User: Here are a nanobody and its target, a DUF2229 domain-containing protein from Treponema.

Target: MNFVFINPVSKNMYDKRELNNFISAKGFEIVECKTDWIKKVINKYKQRVLSANKTVIDMRCPPAVQLVKNSFPKLDVRYPSIEPILIHCAKEISQNYADKGKIFITTPCESLAEYGNALNLQNTIFITWNDFAKKIGCGLKKTILSESPIPPGFFSPLKVKTKSITGSEEIQNFFEKEDVSGYKLIEMLYCKNGCNNGDGVL

Starting nanobody: QVQLQESGGGLVQAGGSLRLSCAASAARDSIYSMGWYRQAPGKERAAAAAATRRGRTYAADSVKGRFTISRDNAKNTVYLQMNSLKPEDTAVYYCAALVLGEDFSRYWGQGTQVTVSS

A model of the two together, with the target as the first chain:
Amino acid sequence: MNFVFINPVSKNMYDKRELNNFISAKGFEIVECKTDWIKKVINKYKQRVLSANKTVIDMRCPPAVQLVKNSFPKLDVRYPSIEPILIHCAKEISQNYADKGKIFITTPCESLAEYGNALNLQNTIFITWNDFAKKIGCGLKKTILSESPIPPGFFSPLKVKTKSITGSEEIQNFFEKEDVSGYKLIEMLYCKNGCNNGDGVL
Amino acid sequence: QVQLQESGGGLVQAGGSLRLSCAASAARDSIYSMGWYRQAPGKERAAAAAATRRGRTYAADSVKGRFTISRDNAKNTVYLQMNSLKPEDTAVYYCAALVLGEDFSRYWGQGTQVTVSS
């Protein structure tokens, strides 16, 4: 049995019924996580912000985190051990289905797919949506999203002073020119305006 | 079935360098990702570095700045340049490849021992 998790960006690019019917006809069962990982991840950041004497860095976007660590290795911030939302969901799905068949976790970008594959989850493969769709011959009409289903401003519910940055150049410029100590949390997404512009969905 | 042929392991003093190589017997465009995992005594196998066919790379925090992965897609070969080696880098290093066959399968090499003496 083959299982597939369709990331929120890719799911929103298609008519839901057409996508579900096509995936099923190809012999895949669509799986979802049951846990509200958005709420749980926000709460994990709340605890880190409350306990930290330093600015906390959003860890949800691995390529953004890597950019900052490489370009600013002496930055005095906290990088909490909080995995991306998709990774939490993938671990739950793997736990529930790995003994029942092969699991495909689709991602909006290749960096997140490679991050997930490095975990070596049992019977689980991470692959960008575009590569998965190409492999199974998906010819359904794809609507390019002008906005991410998880837009910038993810941490607004925390009601702490945050900076929200999207785009690799914008991230670089911010950390070159600005004092991070005025913020409790820095939200960062590598792709300009969000994951709807990821290299695995465009 | 895909076969992975590893080379370049051995014994080296701390501060030294080694270069690992792994070639895959697969159709040129069928390999999605290739990389290196390592397993130290008493520990779980963990990713060290990987590269996708489009050149995206991953490296574990413990090896960043010291290990460099490169990939020759024409030869289905991945290289791991390991510099400034430390005793804690001592492990069996396994080549792995994700292959876009009918099954989307991960394949493993037999492993090569890297031993870093103090």

How does this design sit?

Model: All structures and binding changes here are computational predictions, not observations. Numbering is sequential along each chain, not an antibody scheme.

The nanobody's CDR1 and CDR2 meet target helices at E110, E114 and D131. CDR3 lies across strand residues F104, I125 and I127 and hydrogen-bonds to K102 and K135. The framework reaches target K69, N117, A118 and N120.

User: What does the first trial, E102->R in CDR3, do?

Model: It is expected to hurt. Both residues only graze target K135, so contacts explain little, though a positive charge near that lysine may be unfavorable.

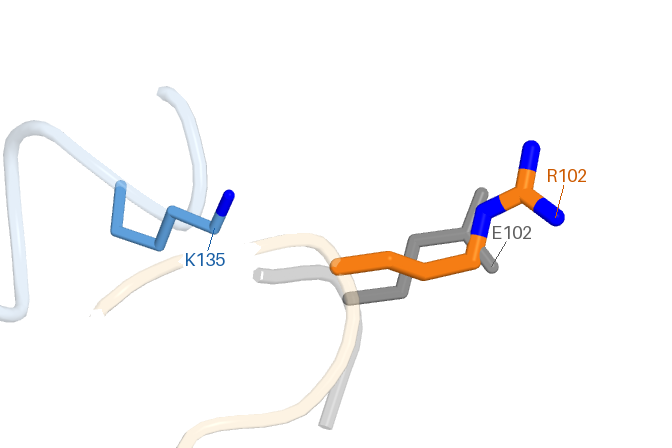
E102->R beside target K135, with the old side chain gray, the new one orange and target residues blue. Here and below, any dashes link polar atoms that lie close in one sampled model; the discussion ignores those that don't recur across predictions.

User: And Y32->R in CDR1?

Model: This is predicted to weaken binding greatly. The tyrosine rests against target I127 and D131 and hydrogen-bonds to D131 and the T128 backbone. Arginine yields no reliable pose; a flexible, charged chain probably cannot stand in for the ring.

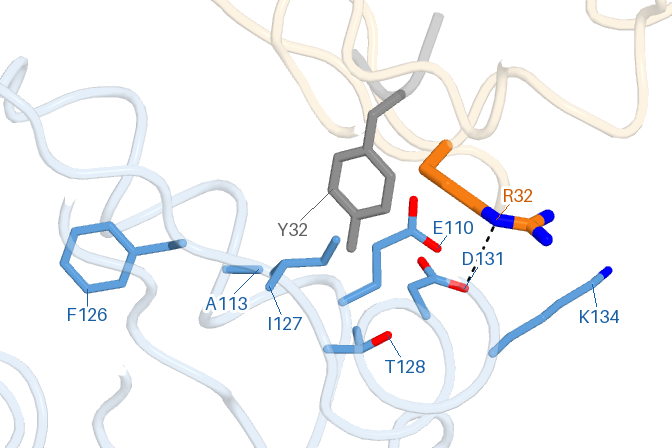
Y32->R with target I127, T128 and D131.

User: What about L100->V in CDR3?

Model: The predicted effect is negative. Valine touches target I127 and K135, but this position's backbone hydrogen bond to K135 disappears, as does the one from binder D103 to target K102. The shorter side chain may seat the loop less well.

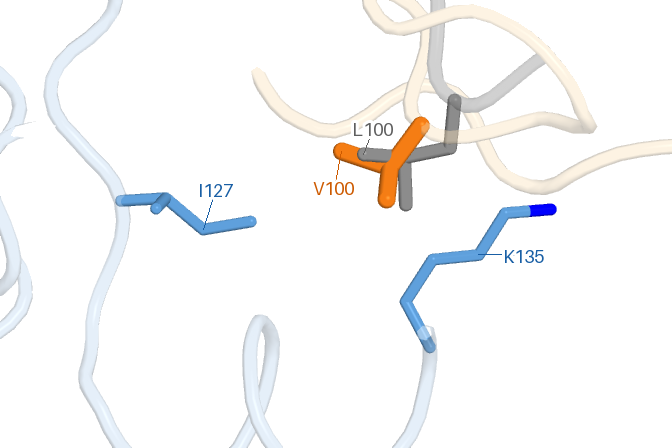
L100->V with target I127 and K135.

User: How does T52->R in CDR2 fare?

Model: It is predicted to be very damaging. Threonine nestles against target E110 and E114, hydrogen-bonding to E110. Arginine might seem to suit those acids, but no dependable pose emerges, perhaps for lack of room.

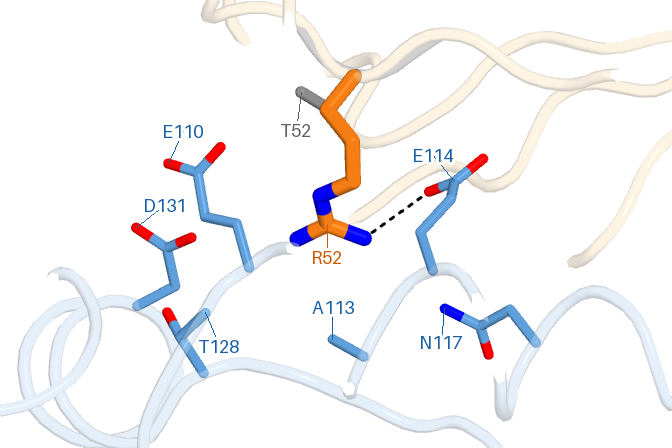
T52->R with target E110 and E114.

User: What happens with the nanobody's F104->Y?

Model: This is expected to reduce affinity sharply. The phenylalanine contacts target F104, I125, I127 and K135, and its backbone bonds to K102. Tyrosine keeps all but I127. Its added hydroxyl probably fits poorly in this largely hydrophobic patch.

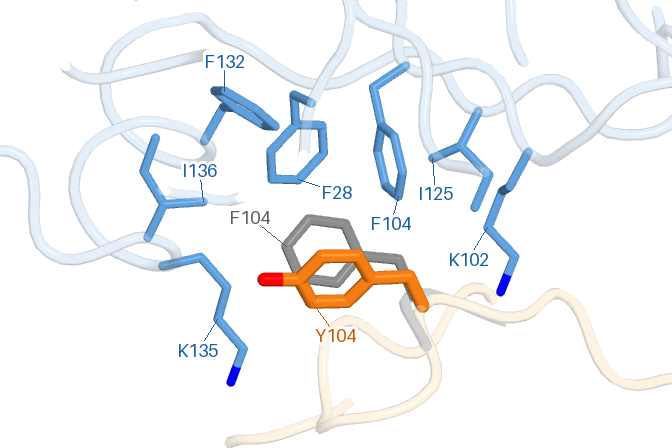
Binder F104->Y with target K102, F104, I125 and K135.

User: And S105->Q next door?

Model: It is predicted to be tolerated, with little change, and is not kept. Serine only brushes target K102 and I125, and glutamine makes no lasting contact, so little seems at stake.

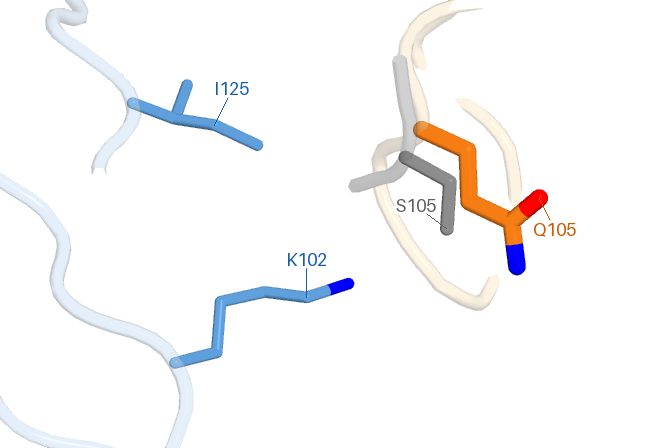
S105->Q with target K102 and I125.

User: What does L98->I in CDR3 do?

Model: It is predicted to strengthen binding and becomes the current lead. Leucine touches target I125, while isoleucine reaches N117 too. Branching nearer the backbone may fill this space better while keeping it hydrophobic.

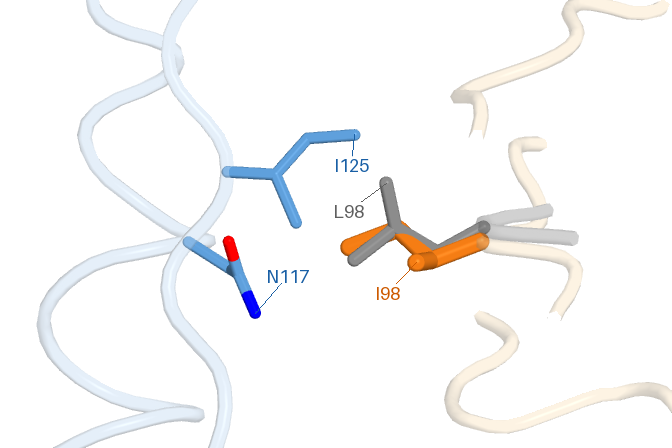
L98->I with target N117 and I125.

User: With I98 in place, what about Y32->L?

Model: That is expected to reduce affinity. Leucine still meets target I127 but loses the D131 contact and the hydrogen bond to the T128 backbone. Together with the arginine trial, this suggests the site favors tyrosine's ring and hydroxyl.

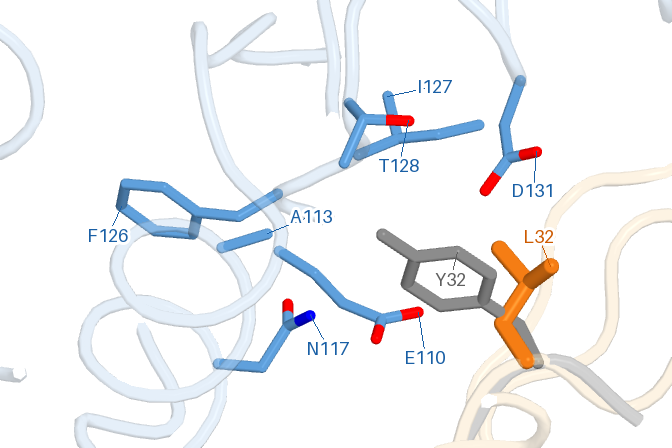
Y32->L with target I127, T128 and D131.

User: And S33->Q in CDR1?

Model: The replacement is predicted to weaken binding. Serine hydrogen-bonds to target E114, whereas the longer glutamine touches and bonds to N117 instead. The short link to the acid appears more valuable.

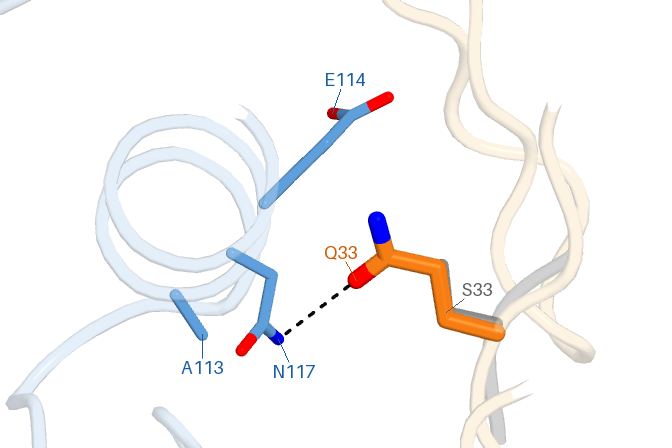
S33->Q with target E114 and N117.

User: How about T57->P in CDR2?

Model: The predicted effect is strongly negative. Threonine makes only glancing contact with target Q66, and proline has no stable partner. Elsewhere, binder Y37 loses contact with target A118 and N120. Proline restricts the backbone and lacks an amide hydrogen, so it may distort how the nanobody sits.

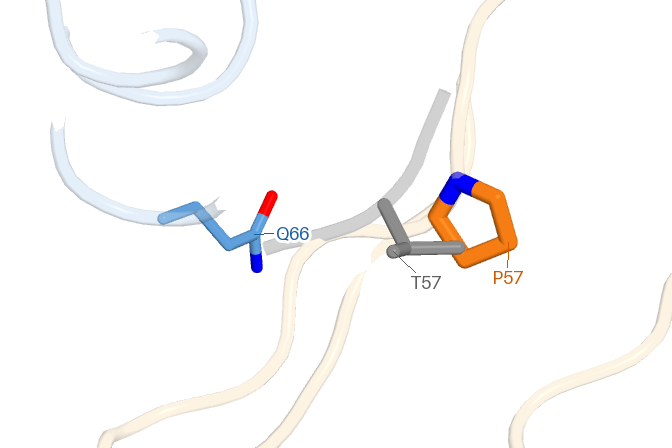
T57->P near target Q66.

User: What comes of R56->V, also in CDR2?

Model: It is expected to enhance affinity and joins I98 in the current lead. Arginine lies against target E110 and forms a salt bridge with D199. Valine gives up the bridge, keeps E110 and adds S111. A compact side chain may settle here more easily than a long, flexible one.

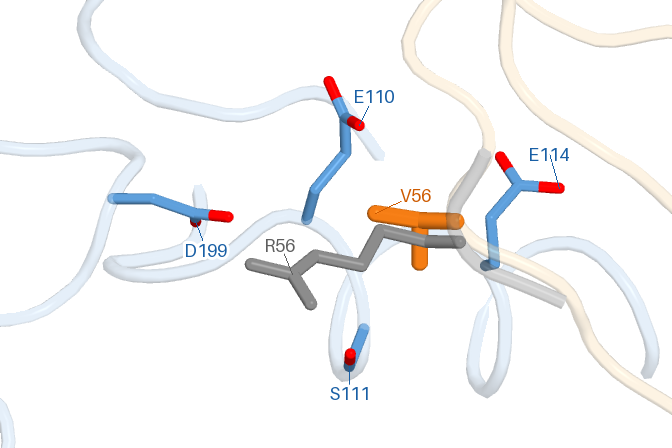
R56->V with target E110, S111 and D199.

User: And G101->D in CDR3?

Model: Predicted binding is about unchanged, so glycine stays. Its backbone hydrogen bond to target K135 gives way to a faint contact, while binder D103 gains a backbone bond to target K102. The two changes may offset each other.

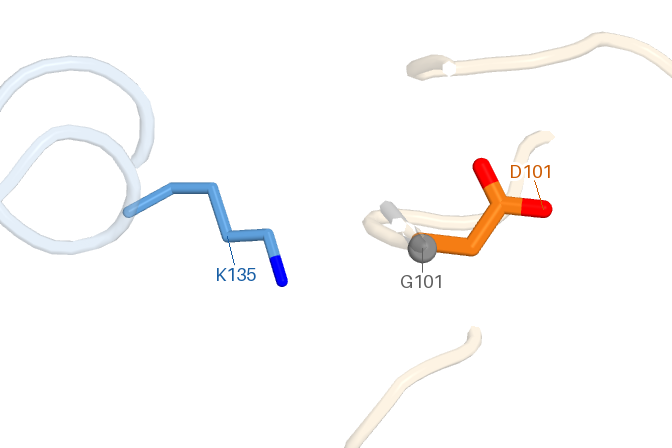
G101->D beside target K135.

User: What about the nanobody's F104->I?

Model: This is predicted to be advantageous and is added to the current lead. Isoleucine keeps the backbone bond to target K102 and the contacts with target F104, F132 and K135, while trading I127 for I125. The gain comes although binder L100 loses target I127 and binder R106 loses its bond to target N120. The patch seems to suit a smaller, nonpolar side chain, with no ring required.

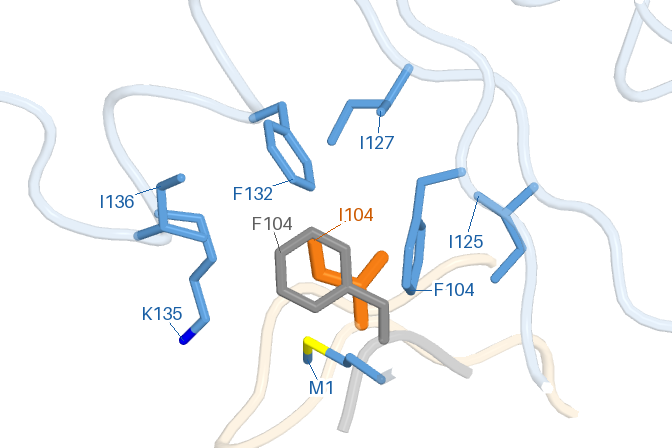
Binder F104->I with target F104, I125, I127, F132 and K135.

User: How does L100->I compare?

Model: The predicted effect is neutral, and leucine stays. Isoleucine keeps touching target K135 and adds I127, but loses the backbone bond to K135. Meanwhile, binder E102 gains a backbone bond to that lysine, and binder I104 reaches target I127. Such compensation may explain why it fares better than valine did in an earlier design.

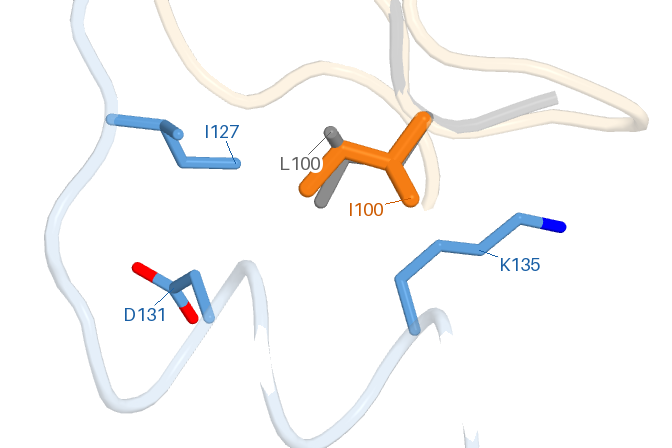
L100->I with target I127 and K135.

User: And V56->A?

Model: It is predicted to be tolerated without a clear gain, so valine remains. Alanine keeps target E110 and loses S111, while binder R106 regains its bond to target N120. Valine's advantage over arginine may therefore owe more to compactness than to touching S111.

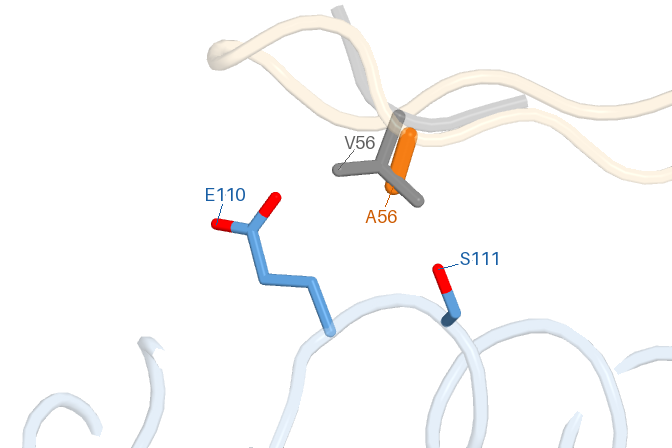
V56->A with target E110 and S111.

User: What does I104->R do?

Model: It is expected to hurt, and isoleucine stays. Arginine holds none of this position's contacts with target K102, F104, I125, F132 or K135, and binder G101 loses its bond to K135. Binder L100, S105 and R106 pick up contacts, but apparently not enough. A charged side chain probably suits this hydrophobic, lysine-flanked patch poorly.

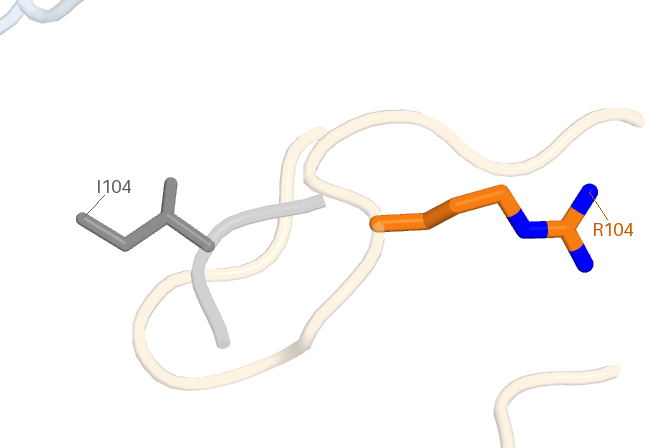
I104->R, with the old binder laid onto the new pose and no target residue close enough to be drawn.

User: Which design is best overall?

Model: The one carrying L98->I/R56->V/F104->I. It is predicted to bind far more strongly than the start, and its modelled interface is confident.

Final nanobody: QVQLQESGGGLVQAGGSLRLSCAASAARDSIYSMGWYRQAPGKERAAAAAATRRGVTYAADSVKGRFTISRDNAKNTVYLQMNSLKPEDTAVYYCAAIVLGEDISRYWGQGTQVTVSS

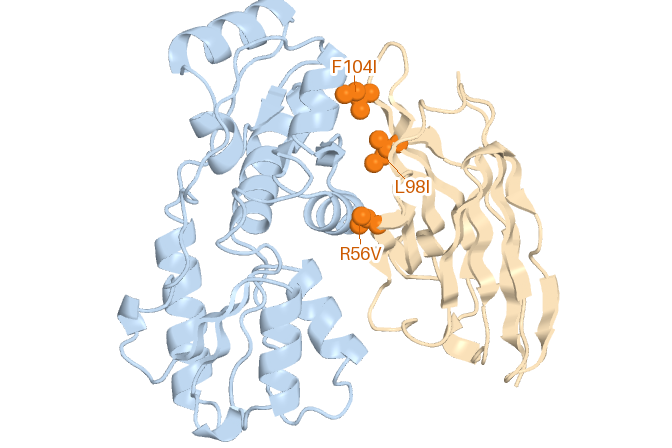
The final complex, with the target pale blue, the binder pale orange and side chains that differ from the start as orange spheres.

User: So what does this target want from a binder?

Model: Along the hydrophobic surface around target F104, I125 and F132, the predictions favor nonpolar side chains, with isoleucine best among those tried at binder positions 98 and 104. Leucine or isoleucine suits position 100, and CDR3 backbone bonds to target K102 and K135 border the patch.

Near the target's acids, they favor binder Y32 against I127, T128 and D131, small hydroxyl-bearing S33 and T52 bonding to E114 and E110, and a compact valine or alanine at position 56. Binder R53 and R54 keep salt bridges to this acidic region, and framework Y37 bonds to the target's N117 backbone, though none of the three is varied.

The predictions disfavor arginine at binder positions 32, 52, 102 and 104, so nearby acids alone do not justify adding positive charge. They also argue against leucine at 32, glutamine at 33, valine at 100 and, most strongly among these, proline at 57 and tyrosine at 104.